The surface that the binder covers on its target, a GRAM domain-containing protein from Shewanella mangrovi, is formed by strands and loops rich in aromatic and aliphatic side chains. The binder, a helical miniprotein of 80 residues, meets it with its first two helices and the loop between them. All structures and outcomes here are computed predictions, not measurements.

The target sequence is: MNMELRDGEKIVKEGPANLQRGIEAVGGKLFLTTQRLVFTSHKFNVQTGSTNIEVKNIQSCQPRWTKFLGVIPLIPNSLAVLATDGKEYCFVLYGREKWAAEIEAQKNA

The starting binder is: SMNLTIREQRALARIIKFLLQNPDLTREDLDRLEGILDELLADVEDKLEGAEDGEEEDELRRIRESIIDLIDFVKERKSQ

The two are predicted to dock like this:
Amino acid sequence: MNMELRDGEKIVKEGPANLQRGIEAVGGKLFLTTQRLVFTSHKFNVQTGSTNIEVKNIQSCQPRWTKFLGVIPLIPNSLAVLATDGKEYCFVLYGREKWAAEIEAQKNA
Amino acid sequence: SMNLTIREQRALARIIKFLLQNPDLTREDLDRLEGILDELLADVEDKLEGAEDGEEEDELRRIRESIIDLIDFVKERKSQ
């Protein structure tokens, strides 16, 4: 499932991800573009739209443990993206260090 | 014992399966996931022992098979 790009927007990195929503996790794909970080769910019946975070609004990325039900630690494979509005988005990723480095690069471009 | 519901057991197996598709997991990650799968297997077997209805039993057996396959996958991966 591909995302719609804006004029001049290019995909820099994409890959499988889960987005943590409280005690549940939603499977999908994470896209980093020259303008934003976008998560899209695999489920078609989840019509609340994709999660969009402008790269200029990303304050920091921090490593986190991936936890089941918020309490059972699995492995340290999550990345928390803190937005400037105070919201935190926690993604379960393959290669979180590369994701963090590329997000930082786009923030500063 | 984890004492999870059947829905939670299925969800945990599913997230661990997602994690195991990452080719770059460390040996420590694999050891930890194997330990969690062992505990999950025990939890499912406890519920199977008490299952009163055939549909519930069938679902638990499918979950158990998935967990066993994941444990075998982890062991195979650790031997390489």
């Amino acid at each position: 499932m591909n995302m719609e790009l804006r004029d001049g927007e290019k995909i820099v990195k994409e890959g499988p991800a889960n987005l943590q929503r409280g005690i549940e996790a939603v499977g999908g794909k994470l896209f980093l573009t020259t303008q934003r970080l976008v998560f899209t769910s695999h489920k078609f019946n989840v019509q609340t739209g994709s999660t969009n975070i402008e790269v200029k609004n990303i304050q920091s990325c921090q490593p986190r443990w991936t936890k089941f039900l918020g309490v059972i630690p699995l492995i340290p494979n999550s990345l928390a993206v803190l937005a400037t509005d105070g919201k935190e988005y926690c993604f379960v990723l393959y290669g979180r260090e590369k994701w963090a480095a590329e997000i930082e690069a786009q923030k500063n471009a | 014992s984890m004492n999870l519901t059947i829905r939670e057991q299925r969800a945990l197996a599913r997230i661990i399966k997602f994690l195991l598709q990452n080719p770059d997991l460390t040996r420590e990650d694999l050891d930890r996931l194997e330990g969690i799968l062992d505990e999950l297997l025990a939890d499912v077997e406890d519920k199977l022992e008490g299952a009163e209805d055939g549909e519930e039993e069938d679902e638990l057996r499918r979950i158990r098979e998935s967990i066993i396959d994941l444990i075998d996958f982890v062991k195979e991966r650790k031997s390489q």

Each candidate is compared with the baseline, the best design so far. Mutated residues always belong to the binder.

The first candidate has glutamate in place of Ala11, valine in place of Leu12 and tyrosine in place of Leu19. These first-helix residues rest against the target: Ala11 on Phe68, Leu12 on Phe68 and Leu74, and Leu19 on Leu74 and Ile75. The variant is predicted to be a far worse binder than the baseline. No reliable pose emerges, and the loss cannot be assigned to any one mutation.

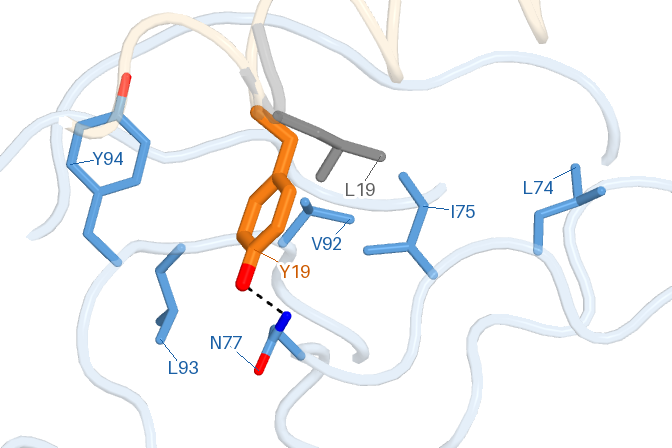
Tyrosine in place of Leu19 near the target's Leu74, Ile75 and Val92, with the old side chain gray, the new one orange and target residues blue. Dashes in these pictures mark polar contacts in a single prediction; a bond that most other predictions lack is treated as absent in the text.

The next combines lysine in place of Leu12, phenylalanine in place of Leu19 and methionine in place of Arg32, a second-helix residue lying against the target's Trp65, Leu74 and Ile75. The predicted outcome is a large loss of binding. The complex has no dependable geometry; a lysine charge among nonpolar groups is one possible cause, but it is not isolated.

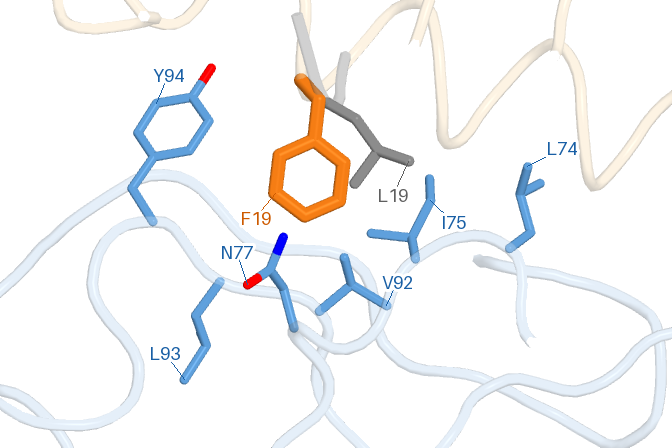
Phenylalanine in place of Leu19, with the target's Leu74, Ile75, Val92 and Tyr94.

Alanine in place of Glu8 is paired with arginine in place of Asp29. Glu8, in the first helix, touches the target's Phe68 and Leu69, and Asp29, in the second, touches its Ile75. In short, the prediction is much worse. The binder finds no convincing placement, and the cause could be the shortened side chain, the reversed charge or both.

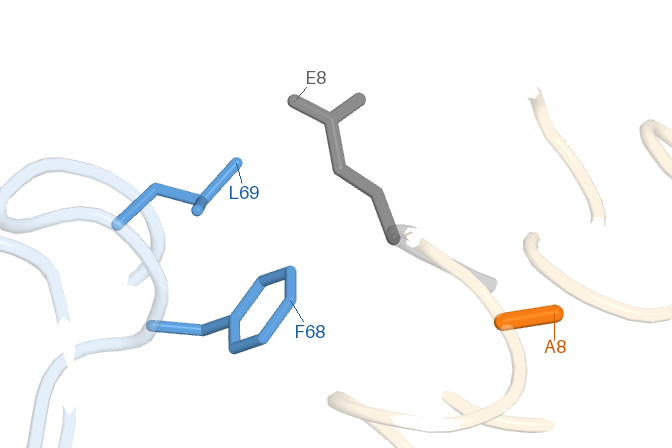
Alanine in place of Glu8 beside the target's Phe68 and Leu69, with the variant laid onto the earlier pose.

Methionine in place of Arg32 now appears alone, at the contact with the target's Trp65, Leu74 and Ile75. Set against the baseline, this variant is expected to bind far more weakly. Its pose is uncertain. Methionine keeps a long, flexible chain but lacks the guanidinium group, which suggests that arginine supplies more than nonpolar contact.

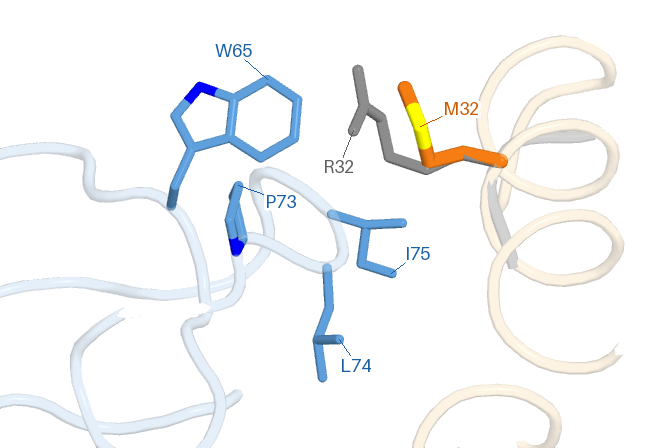
Methionine in place of Arg32 near the target's Trp65, Pro73, Leu74 and Ile75, with the variant laid onto the earlier pose.

Another candidate has isoleucine in place of Arg32, facing the same target residues. Under this mutation, computed affinity falls steeply. Again no pose can be trusted. Isoleucine, like methionine, cannot donate side-chain hydrogen bonds, and it also has less reach.

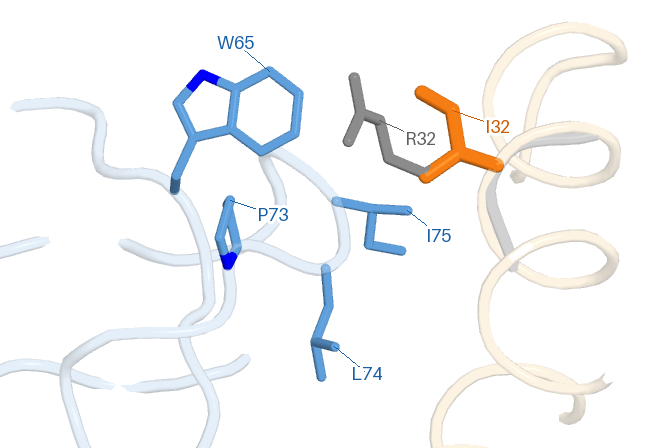
Isoleucine in place of Arg32 near the target's Trp65, Pro73, Leu74 and Ile75, with the variant laid onto the earlier pose.

Isoleucine in place of Leu19 alters only the shape of a side chain touching the target's Leu74 and Ile75. The variant is modelled as a much poorer binder than the baseline. It has no settled pose. Since the two residues are isomers, branching next to the backbone probably fits this position badly.

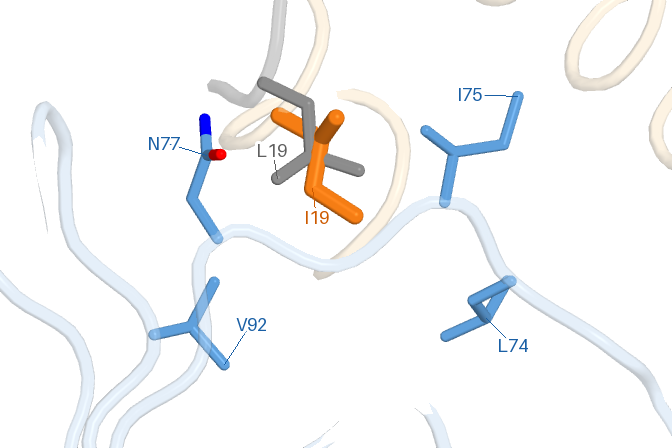
Isoleucine in place of Leu19, with the target's Leu74, Ile75, Asn77 and Val92.

Tryptophan in place of Arg32 comes with methionine in place of Leu33, its neighbour, which also lies on the target's Ile75. The computed result is a severe loss of binding. No credible complex forms. This agrees with the other replacements of Arg32, although the methionine may contribute. The starting design is still the baseline.

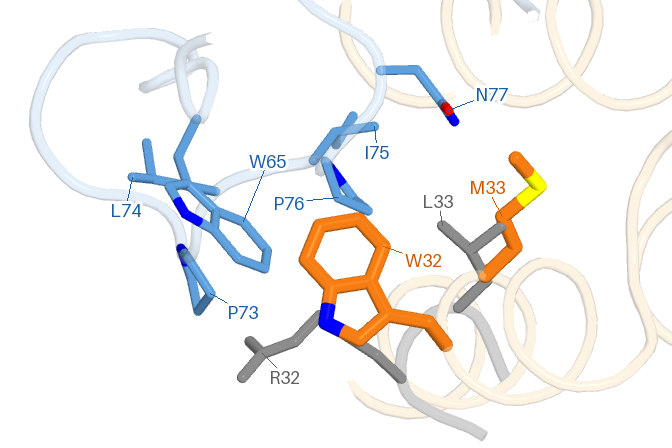
Tryptophan in place of Arg32 and methionine in place of Leu33, near the target's Trp65, Leu74 and Ile75.

The following candidate has arginine in place of Gln21, a first-helix residue that grazes the target's Tyr94, and glutamate in place of Asp29, which meets its Ile75. In a word, the prediction is better. Both new residues keep those contacts, while the binder's Arg32 stops packing against the target's Leu74. The contacts do not explain the gain, though glutamate generally suits a helix better than aspartate. Both mutations enter the baseline.

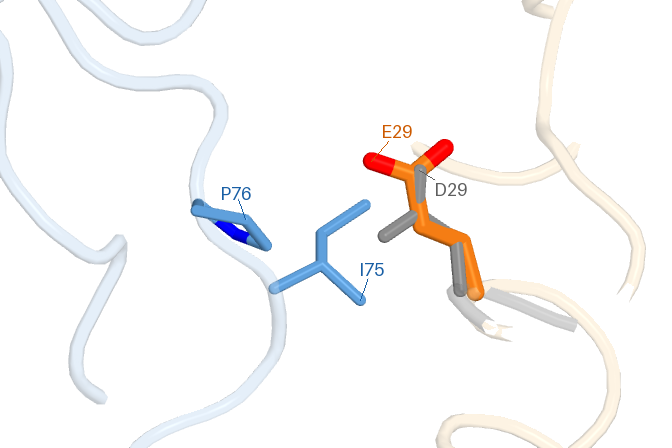
Glutamate in place of Asp29, with the target's Ile75 and Pro76.

Methionine in place of Leu12 changes a residue set against the target's Phe68 and Leu74. Compared with the baseline, the variant is predicted to bind far more weakly. Met12 keeps Phe68 but trades Leu74 for Ile72, and the binder's Arg7 gains a salt bridge to the target's Glu24. Losing the Leu74 contact may be costly in this setting, and the mutation is not kept.

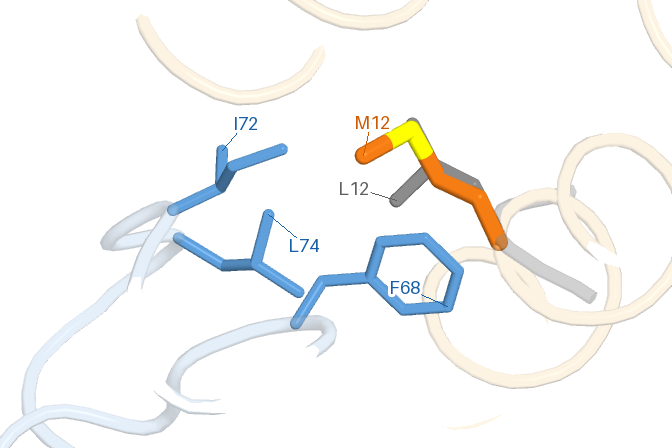
Methionine in place of Leu12, with the target's Phe68, Ile72 and Leu74.

Aspartate in place of Asn22 adds a charge to the loop between the helices, where asparagine touches the target's Tyr94. With this mutation, predicted affinity rises. Asp22 stays against Tyr94, and the binder's Glu29 now also reaches the target's Pro76. As the side chain is nearly the same size, the benefit may come from charge or a small adjustment of the loop. Asp22 is carried forward.

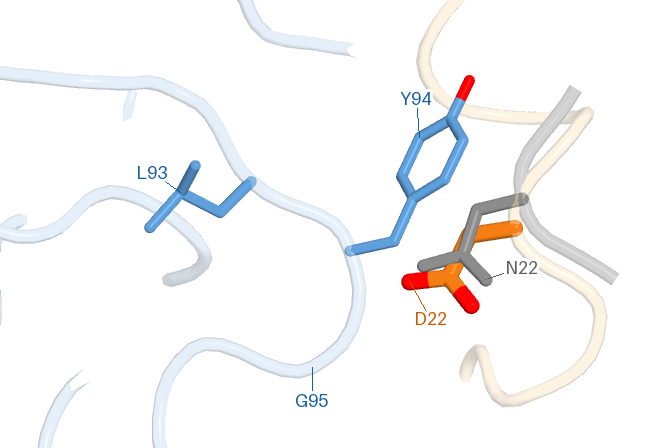
Aspartate in place of Asn22, with the target's Leu93, Tyr94 and Gly95.

Leucine in place of Ile15 affects the middle of the first helix, at a contact with the target's Leu74. This variant is computed to be a better binder than the baseline. Leu15 retains that contact, while Glu29 loses its hold on the target's Pro76. Leucine branches farther from the backbone and favors helices, either of which could improve the fit. This becomes the baseline.

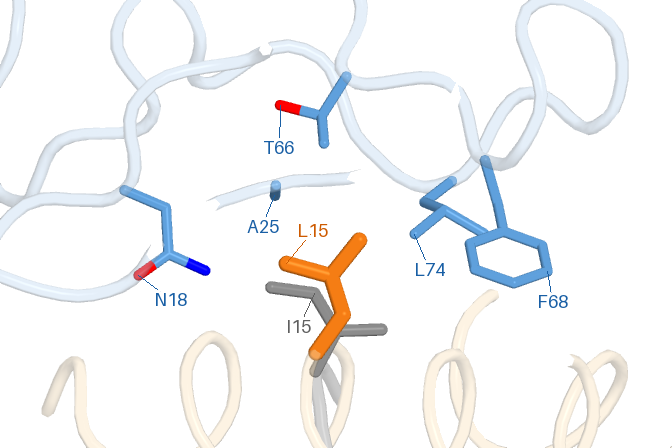
Leucine in place of Ile15, with the target's Asn18, Ala25, Phe68 and Leu74.

Serine in place of Arg62 lies in the third helix, where arginine has no lasting contact with the target. The expected outcome is no real change in binding. Serine makes no steady contact either, presumably being too remote to matter, and the baseline stands.

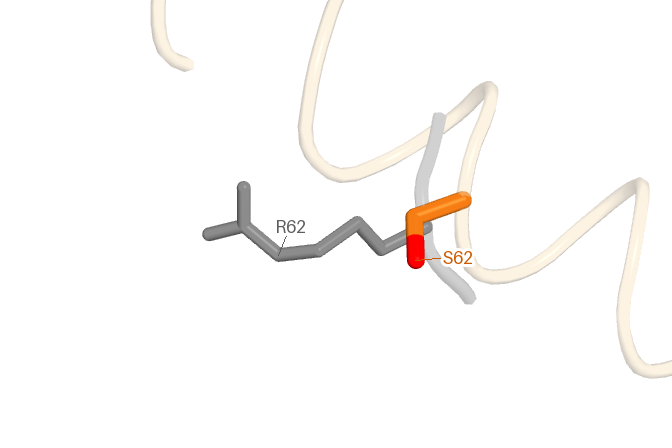
Serine in place of Arg62, with no target residue close enough to be drawn.

A further candidate has methionine in place of both Leu12 and Leu19, and glutamine in place of Arg21. In the baseline, Leu12 touches the target's Phe68 and Leu74, Leu19 its Leu74 and Ile75, and Arg21 its Tyr94. Summed up, the prediction is better. Met12 again trades Leu74 for Ile72, Met19 adds Thr66 and Val92 to the contacts leucine made, and Gln21 stays on Tyr94. The binder's Leu15 also gains the target's Asn18, and Arg32 its Ile75.

The unbranched Met19 plausibly reaches farther into the nonpolar surface, but no variant isolates it. Met12 alone was strongly unfavorable in an earlier baseline, so its effect appears to depend on, or be offset by, the other changes. All three mutations are kept.

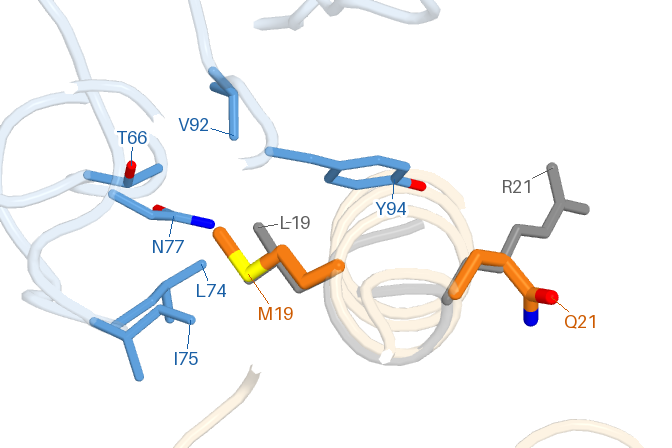
Methionine in place of Leu19 and glutamine in place of Arg21, with the target's Thr66, Leu74, Ile75, Val92 and Tyr94.

Tyrosine in place of Arg7 accompanies valine in place of Ile16, both in the first helix. Arg7 now forms a salt bridge with the target's Glu24, and Ile16 only brushes its Leu74. Variant and baseline are predicted to bind about equally. Tyr7 lies against Glu24 and hydrogen-bonds to it, Val16 has no steady contact, and Leu15 gains the target's Ala25. One polar interaction may substitute for another, and the baseline is unchanged.

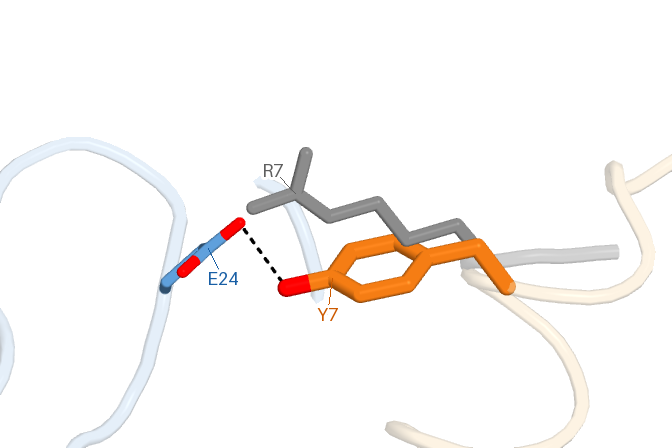
Tyrosine in place of Arg7, with the target's Glu24.

Valine in place of Arg7, proline in place of Glu8 and glutamate in place of Ala11 come together. The old residues meet the target at Glu24, at Phe68 and Leu69, and at Glu24 and Phe68, respectively. Under these mutations, modelled affinity declines. Val7 loses contact, and Pro8 and Glu11 keep only Phe68. The binder's Arg14 gains hydrogen bonds to the target's Asn18 and Ala25 backbone, and Leu15 reaches Ala25, but Phe18 loses Asn18 and Met19 loses Val92. The missing salt bridge, a proline in the helix and an added acid near Glu24 could each contribute. None is kept.

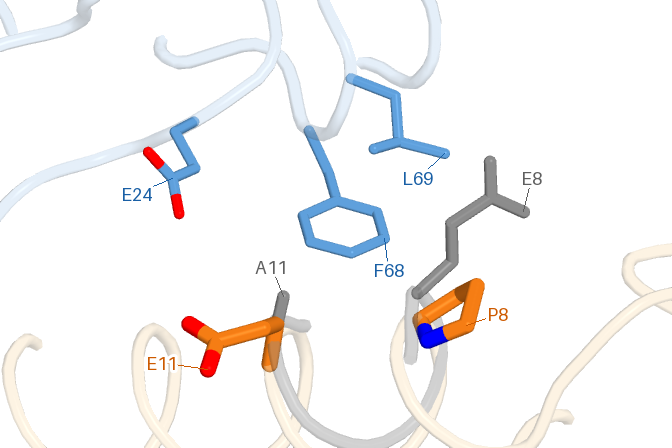
Proline in place of Glu8 and glutamate in place of Ala11, with the target's Glu24, Phe68 and Leu69.

Glutamate in place of Leu4 changes a loop residue near the amino terminus that lightly touches the target's Phe68, Leu69 and Ile72. The variant is predicted to be a worse binder than the baseline. Glu4 makes no steady contact, and the salt bridge from Arg7 to the target's Glu24 disappears. Leucine may help hold this end in position, or the new acid may compete for Arg7.

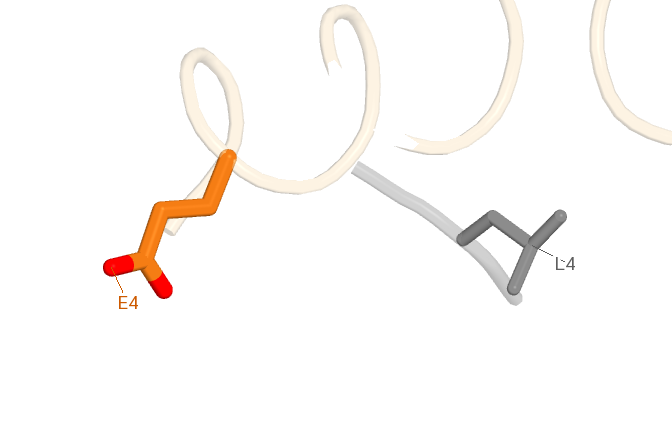
Glutamate in place of Leu4, with the old binder laid onto the new pose and no target residue close enough to be drawn.

Glutamate in place of both Arg7 and Phe18 is combined with isoleucine in place of Leu33. Arg7 pairs with the target's Glu24 and Leu33 touches its Ile75, while Phe18 covers its Pro16, Ala17, Asn18, Val92 and Tyr94 and makes a backbone hydrogen bond with Tyr94. The predicted outcome is a large loss of binding. No reliable pose remains. Exchanging a well-packed ring for a charge and setting an acid opposite Glu24 are both likely causes, but they cannot be separated.

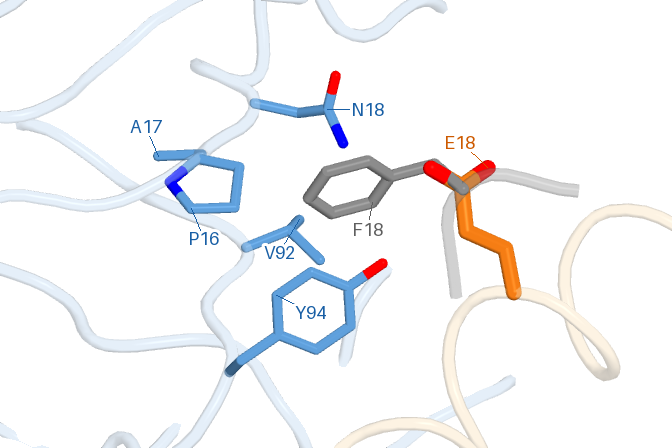
Glutamate in place of Phe18, with the target's Pro16, Ala17, Asn18, Val92 and Tyr94.

The best design overall carries Met12, Leu15, Met19, Asp22 and Glu29, with position 21 restored to glutamine. It is predicted to bind far better than the start, through a confidently modelled interface.

Its sequence is: SMNLTIREQRAMARLIKFMLQDPDLTREELDRLEGILDELLADVEDKLEGAEDGEEEDELRRIRESIIDLIDFVKERKSQ

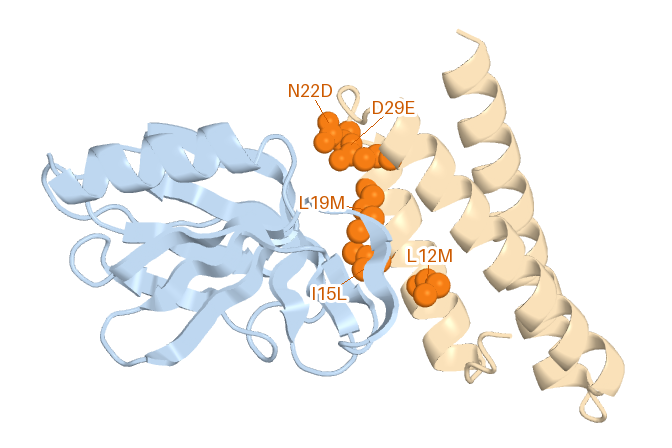
The whole final complex, with the target pale blue, the binder pale orange and side chains that differ from the start as orange spheres.

The predictions favor nonpolar cover of the target's Phe68, Leu74, Ile75 and Val92, supplied by the binder's Ala11, Met12, Leu15, Phe18, Met19, Leu33 and Ile36. Shape matters: leucine is preferred to isoleucine at positions 15 and 19, and the methionines at 12 and 19 are supported only in combination. Phe18 provides a broad aromatic contact beside the target's Tyr94.

Around this core, the predictions favor Arg32, which in the best design lies against the target's Trp65 and Ile75 and hydrogen-bonds to the backbone of its Pro73 and Leu74. They also favor aspartate at 22, a hydrogen-bond donor at 7 facing the target's Glu24, leucine at 4 and, less certainly, glutamate at 8 and 29. They argue against hydrophobic replacements for Arg32, isoleucine at 19 and glutamate at 4 and, on the weaker evidence of combined mutations, against aromatic rings at 19, proline at 8 and charges at 11, 12 or 18.